Student: The target is a DUF1801 domain-containing protein, with this sequence: MSDMRETLMSIVACEVMDAEATADAIIAALPDMVEPLQWDGPNCGIWDAGKRFHGDCAAYKIIWDLGRNETYTAYFGNKRLGVFDGLEAAKAAAQTHHTAAILSAFGVQGGEA

The starting design is a 75-residue minibinder: MSIKERMEKEMEELRKFVRESGVNDEELIRHAEILMNAFLLTADFIAPKNQEEFFMLFEIYILALKRQIIRKKNQ

This is the structural model for those sequences.
């Protein structure tokens, strides 16, 4: 089952809705269309991904915490997104932040920091 | 034609539709331009396989606005 297909079917079903409701449905569809962050690493316990919305630098880092063994800290620039017990959880947190940042271009205030 | 050129063409067609309708709704046009700019700003982050569907979402929004103009004219 494709979440994108179900999302598009929901938007089509809203064809009698007003423009604001249609815009809301479109914004709800966008997260599934975003290209997943492509992680490069590890390089000395660090993974990098993404571009800043307006920059060349890698926006996201995940750092393995040698002092805590098996914990991973995810960053957006200098902002700590969280400390996680697994690499995949850290990647998911970065992906969530990335998608929220894209939605913010559409005026969505629900982005997690 | 690039995504930008396609969206600008759709926007110009909406402007023409609104002009020909006789409904003076500048706020509708402004909202459409804001949404178009959001689409253009975010297009580079959309997976290549989803690019056409991404543009189709913009087209659906433009259609919804045209329907809104028709409803206002009939009131």

Where do they meet?

Tutor: At a largely helical, hydrophobic site. The binder's second helix covers target Ile102 and Phe106, while its third lies along target Ala19, Ala23, Ile26, Leu30 and Met33. Around the connecting loop, the binder's backbone hydrogen-bonds to that of target Met33 and Glu35. Every structure and effect on binding here comes from computation, not experiment.

Student: Binder Phe45 touches target His98 and Ile102, and binder Phe54 touches target Leu30 and Met33. Is the design improved by Phe45→Trp/Phe54→Leu?

Tutor: It appears not; predicted binding worsens. Trp45 reaches further, to target Phe53, His54 and Ala101, but Leu54 loses target Met33. That loss may outweigh the gain, though neither change is tested alone.

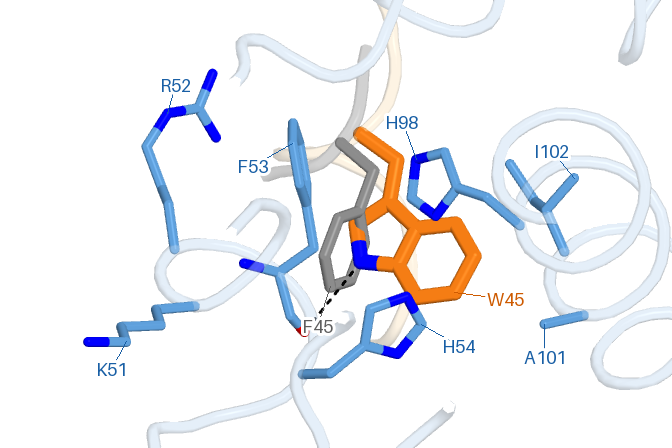
Phe45→Trp near target Phe53, His98 and Ile102, with the old side chain gray, the new one orange and target residues blue. Only one of the repeated predictions is pictured each time, with dashes for its possible hydrogen bonds; the discussion ignores those that don't recur across predictions.

Student: Binder Ala38 rests on target Phe106, Ala47 bonds to target Met33, and Tyr61 covers target Ala19 and Ala23. How would Ala38→Gly/Ala47→Glu/Tyr61→Ala change engagement?

Tutor: It weakens predicted engagement. No reliable arrangement of the complex emerges, so contacts cannot tell us which change is responsible.

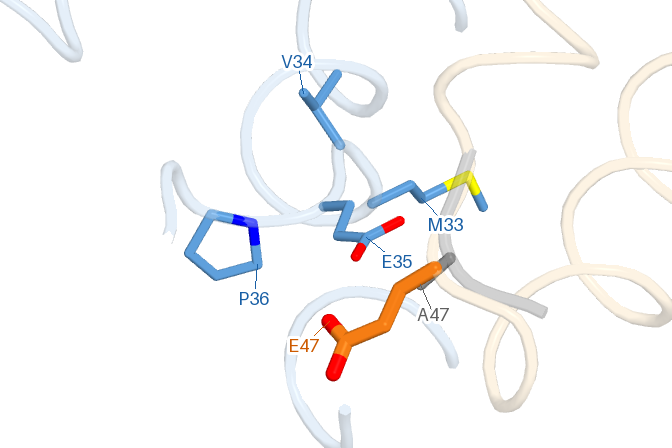
Ala47→Glu beside target Met33, Val34 and Glu35.

Student: Binder Asn50, early in helix 3, hydrogen-bonds to the backbone of target Met33. Does Asn50→Ser leave binding unchanged?

Tutor: No, computed binding goes down. Serine still touches Met33 but makes no hydrogen bond, and binder Ala47 loses its own backbone bond to that residue. This loosening of the neighbouring loop may be the main cost.

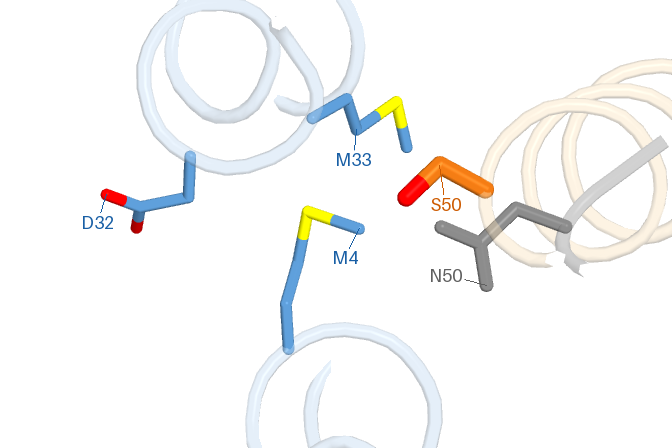
Asn50→Ser beside target Asp32 and Met33.

Student: Further along helix 3, Arg67 lies against target Glu15 and Gln68 grazes target Ala19. Is the Arg67→Tyr/Gln68→Val variant a stronger binder?

Tutor: No, it is predicted to be far weaker, with no dependable placement on the target. Removing a positive charge and a polar group beside an acidic loop could be the reason. The starting design remains the current lead.

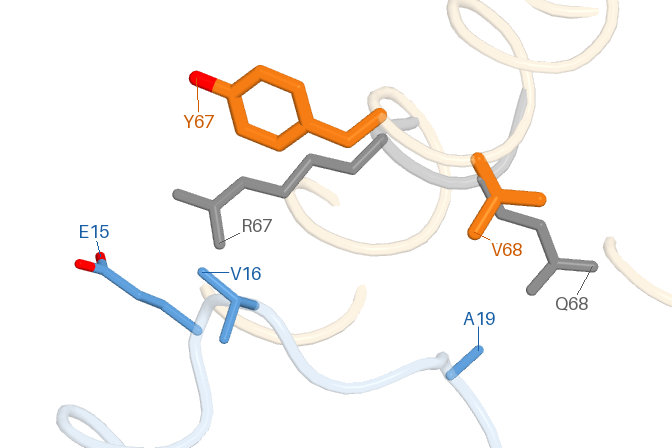
Arg67→Tyr/Gln68→Val laid onto the earlier design's pose, near target Glu15 and Ala19.

Student: Back to Ala38 in helix 2, whose methyl group meets target Phe106. How is binding affected by Ala38→Gly alone?

Tutor: Positively, in the prediction, and this becomes the current lead. Glycine only brushes target Ala105 and Phe106, but binder His31, Ile34 and Leu35 gain contacts with target Glu20, Phe106 and Ala23, respectively. Contacts with target Val34 and Glu15 slip away. Glycine usually destabilizes a helix, yet here removing the methyl probably lets the helix settle closer. So a helpful change can hide in a losing combination, as this one does in the second trial.

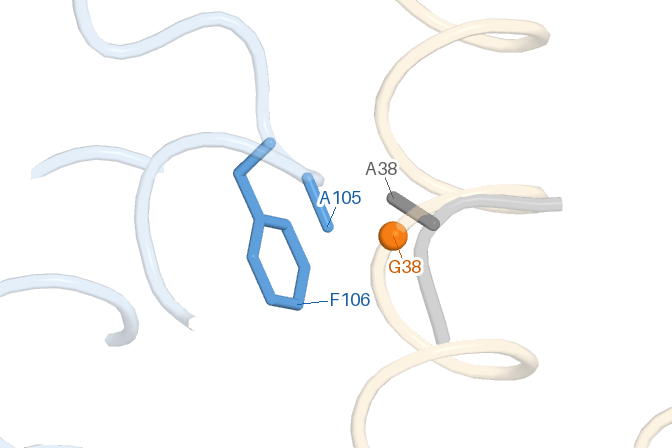
Ala38→Gly opposite target Ala105 and Phe106.

Student: Binder Leu35 now touches target Ala23 and Phe106, while binder Met11 and Ala43 make no lasting target contact. Is the current lead improved by Met11→Arg/Leu35→Met/Ala43→Phe?

Tutor: It appears so; predicted binding improves, and all three are carried forward. Met35 keeps leucine's partners, and Arg11 and Phe43 stay off the interface. Flexible methionine may fit better, but the contacts don't explain the gain.

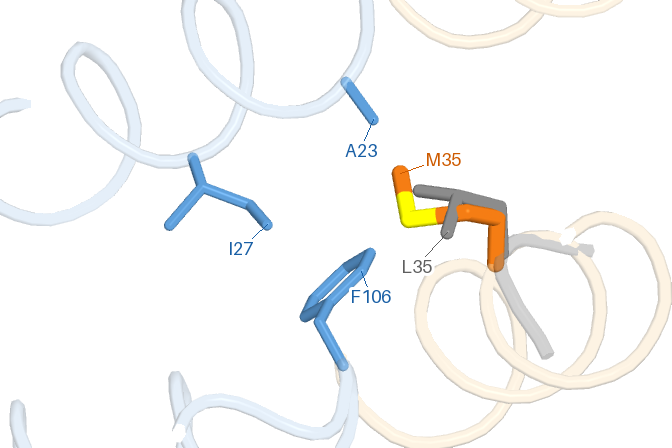
Leu35→Met among target Ala23, Ile27 and Phe106.

Student: Binder Met35 meets target Ala23 and Phe106, Gly38 skims target Ala105 and Phe106, and loop residue Ile46 touches target Met33. How would Met35→Leu/Gly38→Glu/Ile46→Met change engagement?

Tutor: It weakens modelled engagement. Leu35 keeps the same partners and Met46 adds target Val34. Glu38 presses on target Ala105 and Phe106, while binder Ile34 loses Phe106. A charged side chain wedged against that nonpolar surface is a plausible cause, though it isn't isolated.

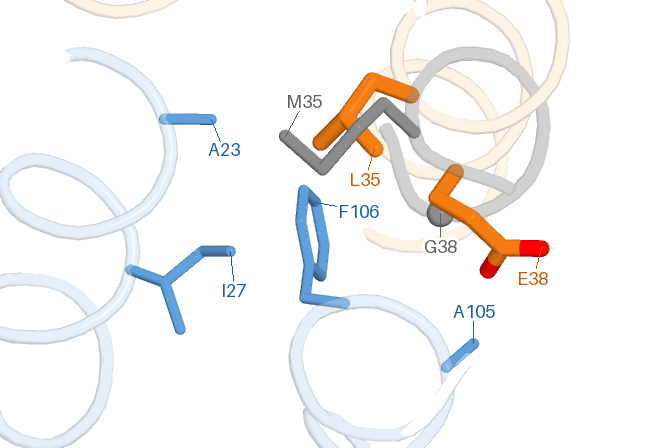
Met35→Leu/Gly38→Glu near target Ala23, Ala105 and Phe106.

Student: Leu28, early in binder helix 2, hardly reaches target Ala19. Does Leu28→Pro leave binding unchanged?

Tutor: Yes, predicted binding is about the same, and the change isn't kept. Pro28 has no lasting target contact. Proline is often tolerated near a helix's start, and leucine probably contributes little here.

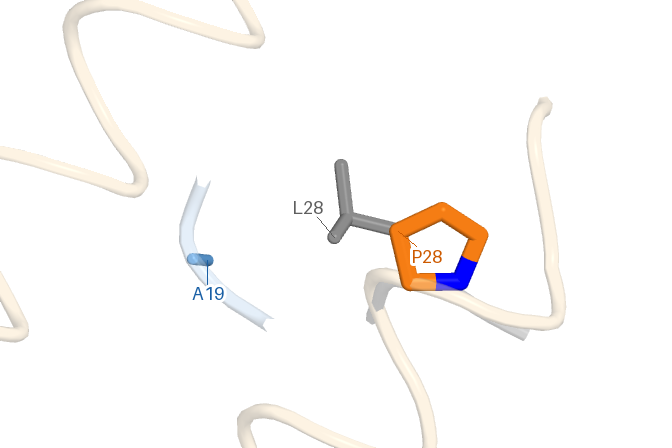
Leu28→Pro near target Ala19.

Student: Binder Met35 and Phe39 share target Phe106, Phe39 also meets target Ile26, and Tyr61 covers target Ala19 and Ala23. Is Met35→Gly/Phe39→Leu/Tyr61→Gln a stronger binder?

Tutor: No, it is predicted to be much weaker. Gly35 loses touch, Leu39 shifts to target Val108, and binder Thr42 leaves target Ile102 and Phe106. Gln61 hydrogen-bonds to the target backbone at Ala19 and Ala23, but that apparently cannot replace the hydrophobic packing these larger residues supply together.

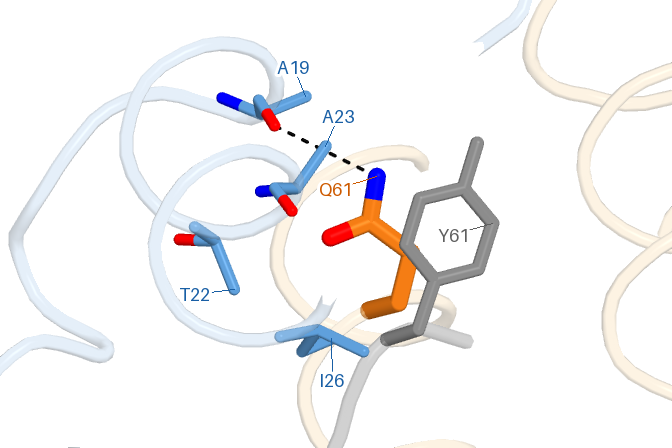
Tyr61→Gln beside target Ala19, Thr22, Ala23 and Ile26.

Student: Binder Met35 and Tyr61 both touch target Ala23, and in the current lead Arg67 meets target Glu15. How is binding affected by Met35→Trp/Tyr61→Met/Arg67→Lys?

Tutor: Negatively, as computed. Trp35 adds target Ile26 and Ile27, Met61 trades target Ala19 for Thr22 and Ile26, and Lys67 moves to target Met17. Binder Leu65 also loses target Ala19, suggesting that helix 3 sits less well despite the new contacts.

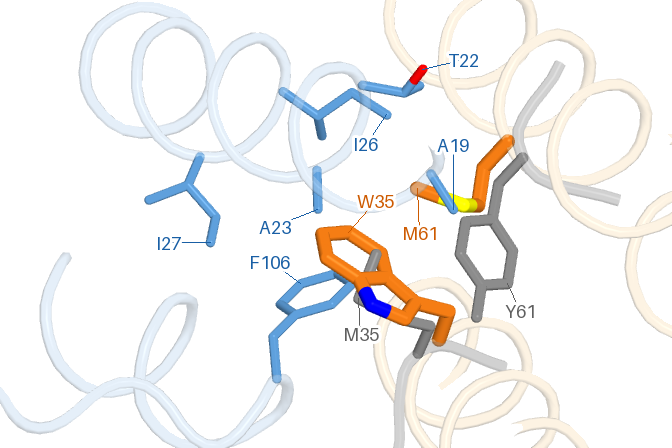
Met35→Trp/Tyr61→Met near target Ala23, Ile26, Ile27 and Phe106.

Student: Binder Gly38 only skims target Ala105 and Phe106. Does Gly38→Ile weaken or strengthen the association?

Tutor: It weakens the predicted association. Isoleucine itself scarcely meets target Phe106, while binder Ile34 and Phe39 lose that ring and Thr42 loses target Ile102. The branched side chain seems to prop the helix away, so even nonpolar bulk is costly here.

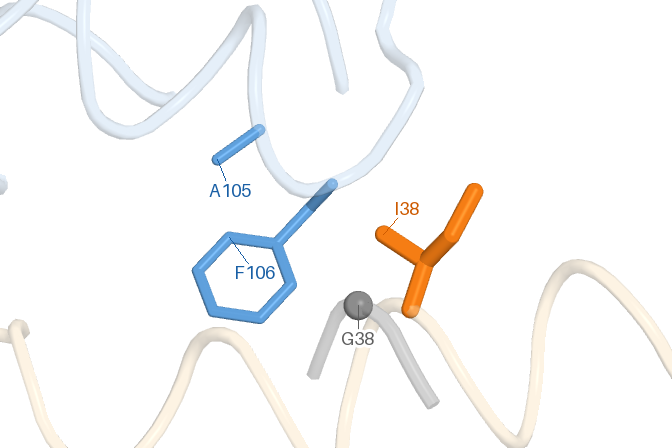
Gly38→Ile opposite target Ala105 and Phe106.

Student: In helix 3, Leu57 nestles against target Leu8, Ile26 and Met33, and Arg67 against target Glu15. Is the binder improved by Leu57→Val/Arg67→Glu?

Tutor: It appears not; computed binding worsens. Val57 keeps those partners and adds target Met4, but Glu67 disengages, perhaps repelled by target Glu15. Binder Asn50 also loses its hydrogen bond to target Met33. Either change could contribute.

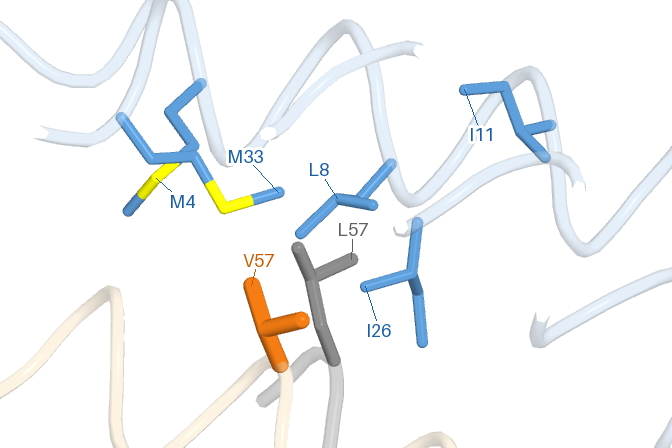
Leu57→Val among target Met4, Leu8, Ile26 and Met33.

Student: Phe45, at the end of helix 2, now touches target Phe53, His98 and Ile102, with a backbone bond to target Glu35. Binder Asn50 touches target Met4 and bonds to target Met33. How would Phe45→Glu/Asn50→Gln change engagement?

Tutor: It strengthens predicted engagement, and both changes join the current lead. Glu45 preserves phenylalanine's contacts and adds a salt bridge to target Arg52, which also hydrogen-bonds to the backbone of binder Asp44. Gln50 simply rests against target Met33. The new polar links are the likeliest benefit, although the two changes come together.

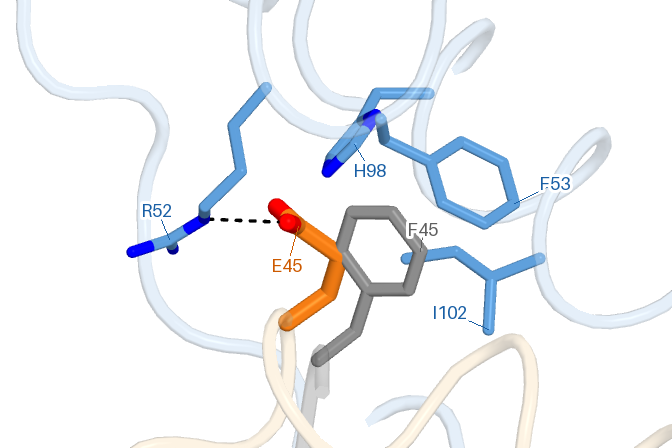
Phe45→Glu beside target Arg52, Phe53, His98 and Ile102.

Student: Late in helix 3, Leu63 touches target Val12 and Arg71 forms a salt bridge with target Glu15. Does Leu63→Met/Arg71→His leave binding unchanged?

Tutor: Yes, roughly, in the prediction, so the current lead stays. Met63 still meets target Val12, as binder Ile60 now does, while His71 loses the bridge. That bridge may be worth little, or the added packing may offset it.

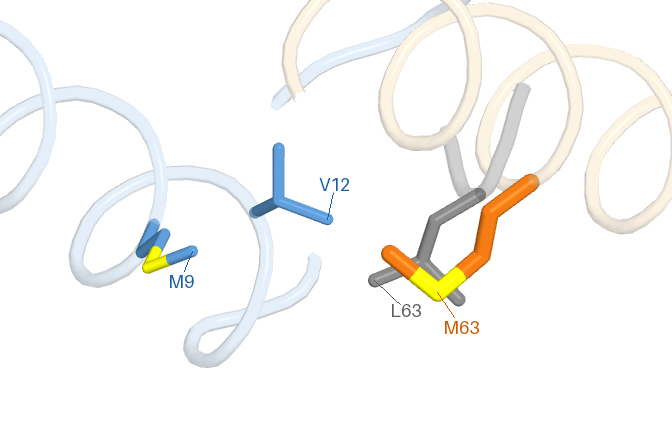
Leu63→Met near target Met9 and Val12.

Student: Binder Gly38 grazes target Ala105 and Phe106, and Pro48, which opens helix 3, grazes target Glu35. Is Gly38→Phe/Pro48→His a stronger binder?

Tutor: No, it is computed to be far weaker, and the complex has no trustworthy arrangement. The ring probably cannot fit at position 38, but losing the proline may matter too.

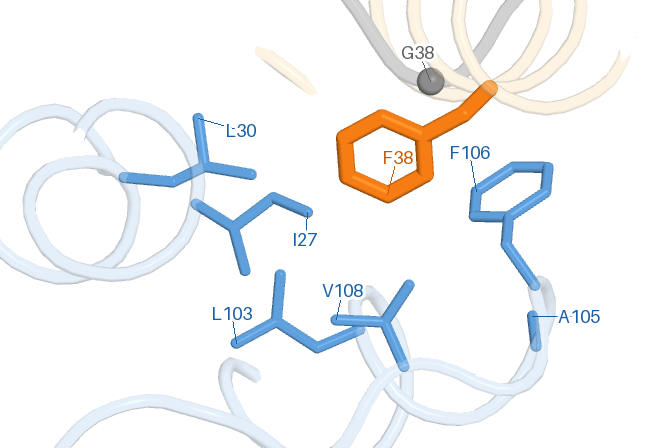
Gly38→Phe near target Ile27, Leu30 and Phe106.

Student: From those same light contacts, how is binding affected by Gly38→Tyr/Pro48→His?

Tutor: Very negatively, by the prediction. Tyr38 reaches target Ile27, Leu30 and Phe106, and His48 only brushes target Glu35. Meanwhile, binder Phe39, Thr42 and Asp44 lose target Phe106, Ile102 and Arg52, respectively. Tyrosine seems to gain its contacts by displacing the rest of helix 2.

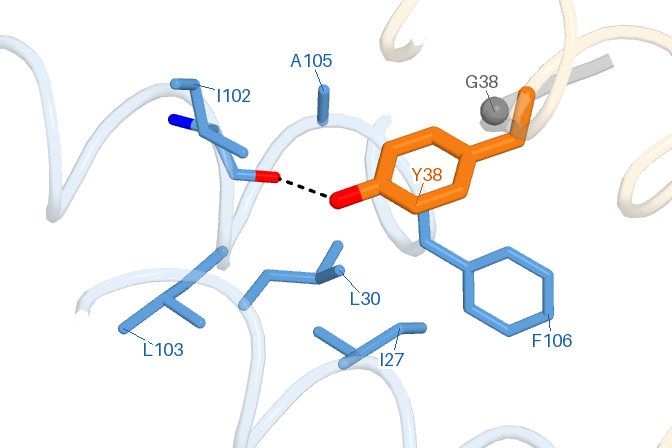
Gly38→Tyr among target Ile27, Leu30, Ile102 and Phe106.

Student: Binder Leu57 now lies against target Ile26 and Met33. Does Leu57→Lys weaken or strengthen the association?

Tutor: It does neither appreciably, as modelled, and leucine stays. Lysine keeps both partners, presumably packing with its long carbon chain while its charge points toward water.

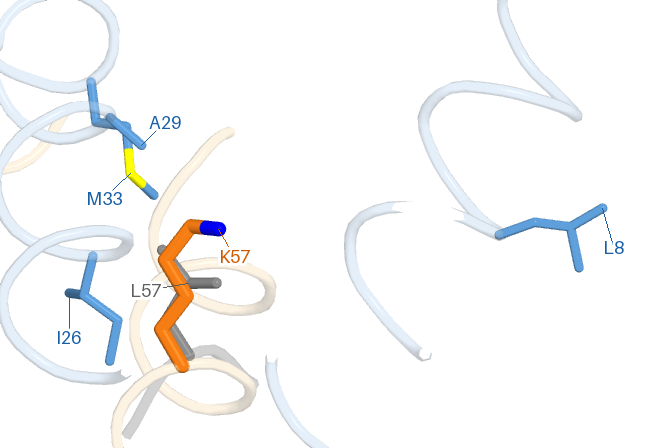
Leu57→Lys beside target Ile26 and Met33.

Student: Binder Glu45 pairs with target Arg52 and lies against target Phe53, His98 and Ile102. Is the design improved by Glu45→Asp?

Tutor: It appears not; predicted binding worsens. Aspartate keeps the backbone bond to target Glu35 but loses the salt bridge and target Phe53, and binder Asp44 loses its bond to target Arg52. The charge is the same, so glutamate's extra reach probably matters.

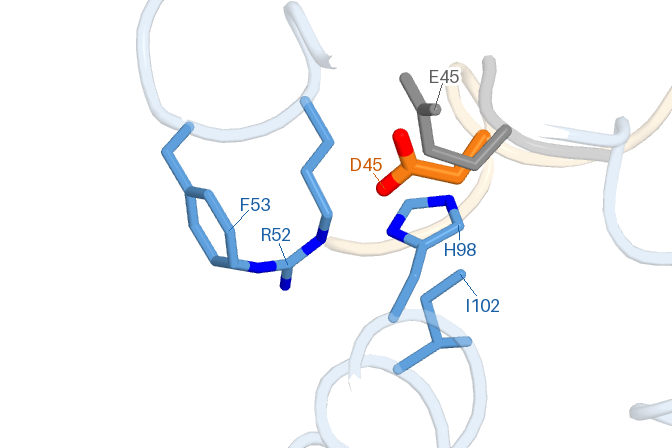
Glu45→Asp beside target Arg52, Phe53, His98 and Ile102.

Student: Which design ranks best overall?

Tutor: The one carrying Met11→Arg/Leu35→Met/Ala38→Gly/Ala43→Phe/Phe45→Glu/Asn50→Gln. It has a confidently modelled interface and is predicted to bind far better than the start: MSIKERMEKEREELRKFVRESGVNDEELIRHAEIMMNGFLLTFDEIAPKQQEEFFMLFEIYILALKRQIIRKKNQ

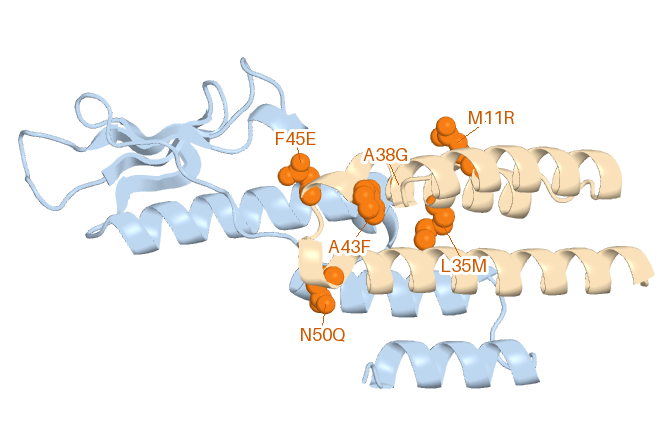
The whole final complex, with the target pale blue, the binder pale orange and side chains that differ from the start as orange spheres.

Student: So what does this target want from a binder?

Tutor: The predictions favor a helix lying close over target Phe106, with glycine at binder position 38 and packing from Ile34, Met35, Phe39 and Thr42 around it. At binder position 45, they favor an acid long enough to reach target Arg52. The backbone bonds from binder positions 45 and 47 to target Glu35 and Met33 look worth preserving.

Along binder helix 3, they favor aromatic Phe54 and Tyr61 against the target's nonpolar surface and Arg67 near target Glu15, though those positions change only in combinations. Binder position 57 accepts leucine or lysine, and positions 28, 63 and 71 show some latitude.

They argue against bulk at binder position 38, shortening to aspartate at 45 or serine at 50, and stripping several large hydrophobic residues at once. Extra contacts from one side chain tend not to help when its neighbours lose theirs.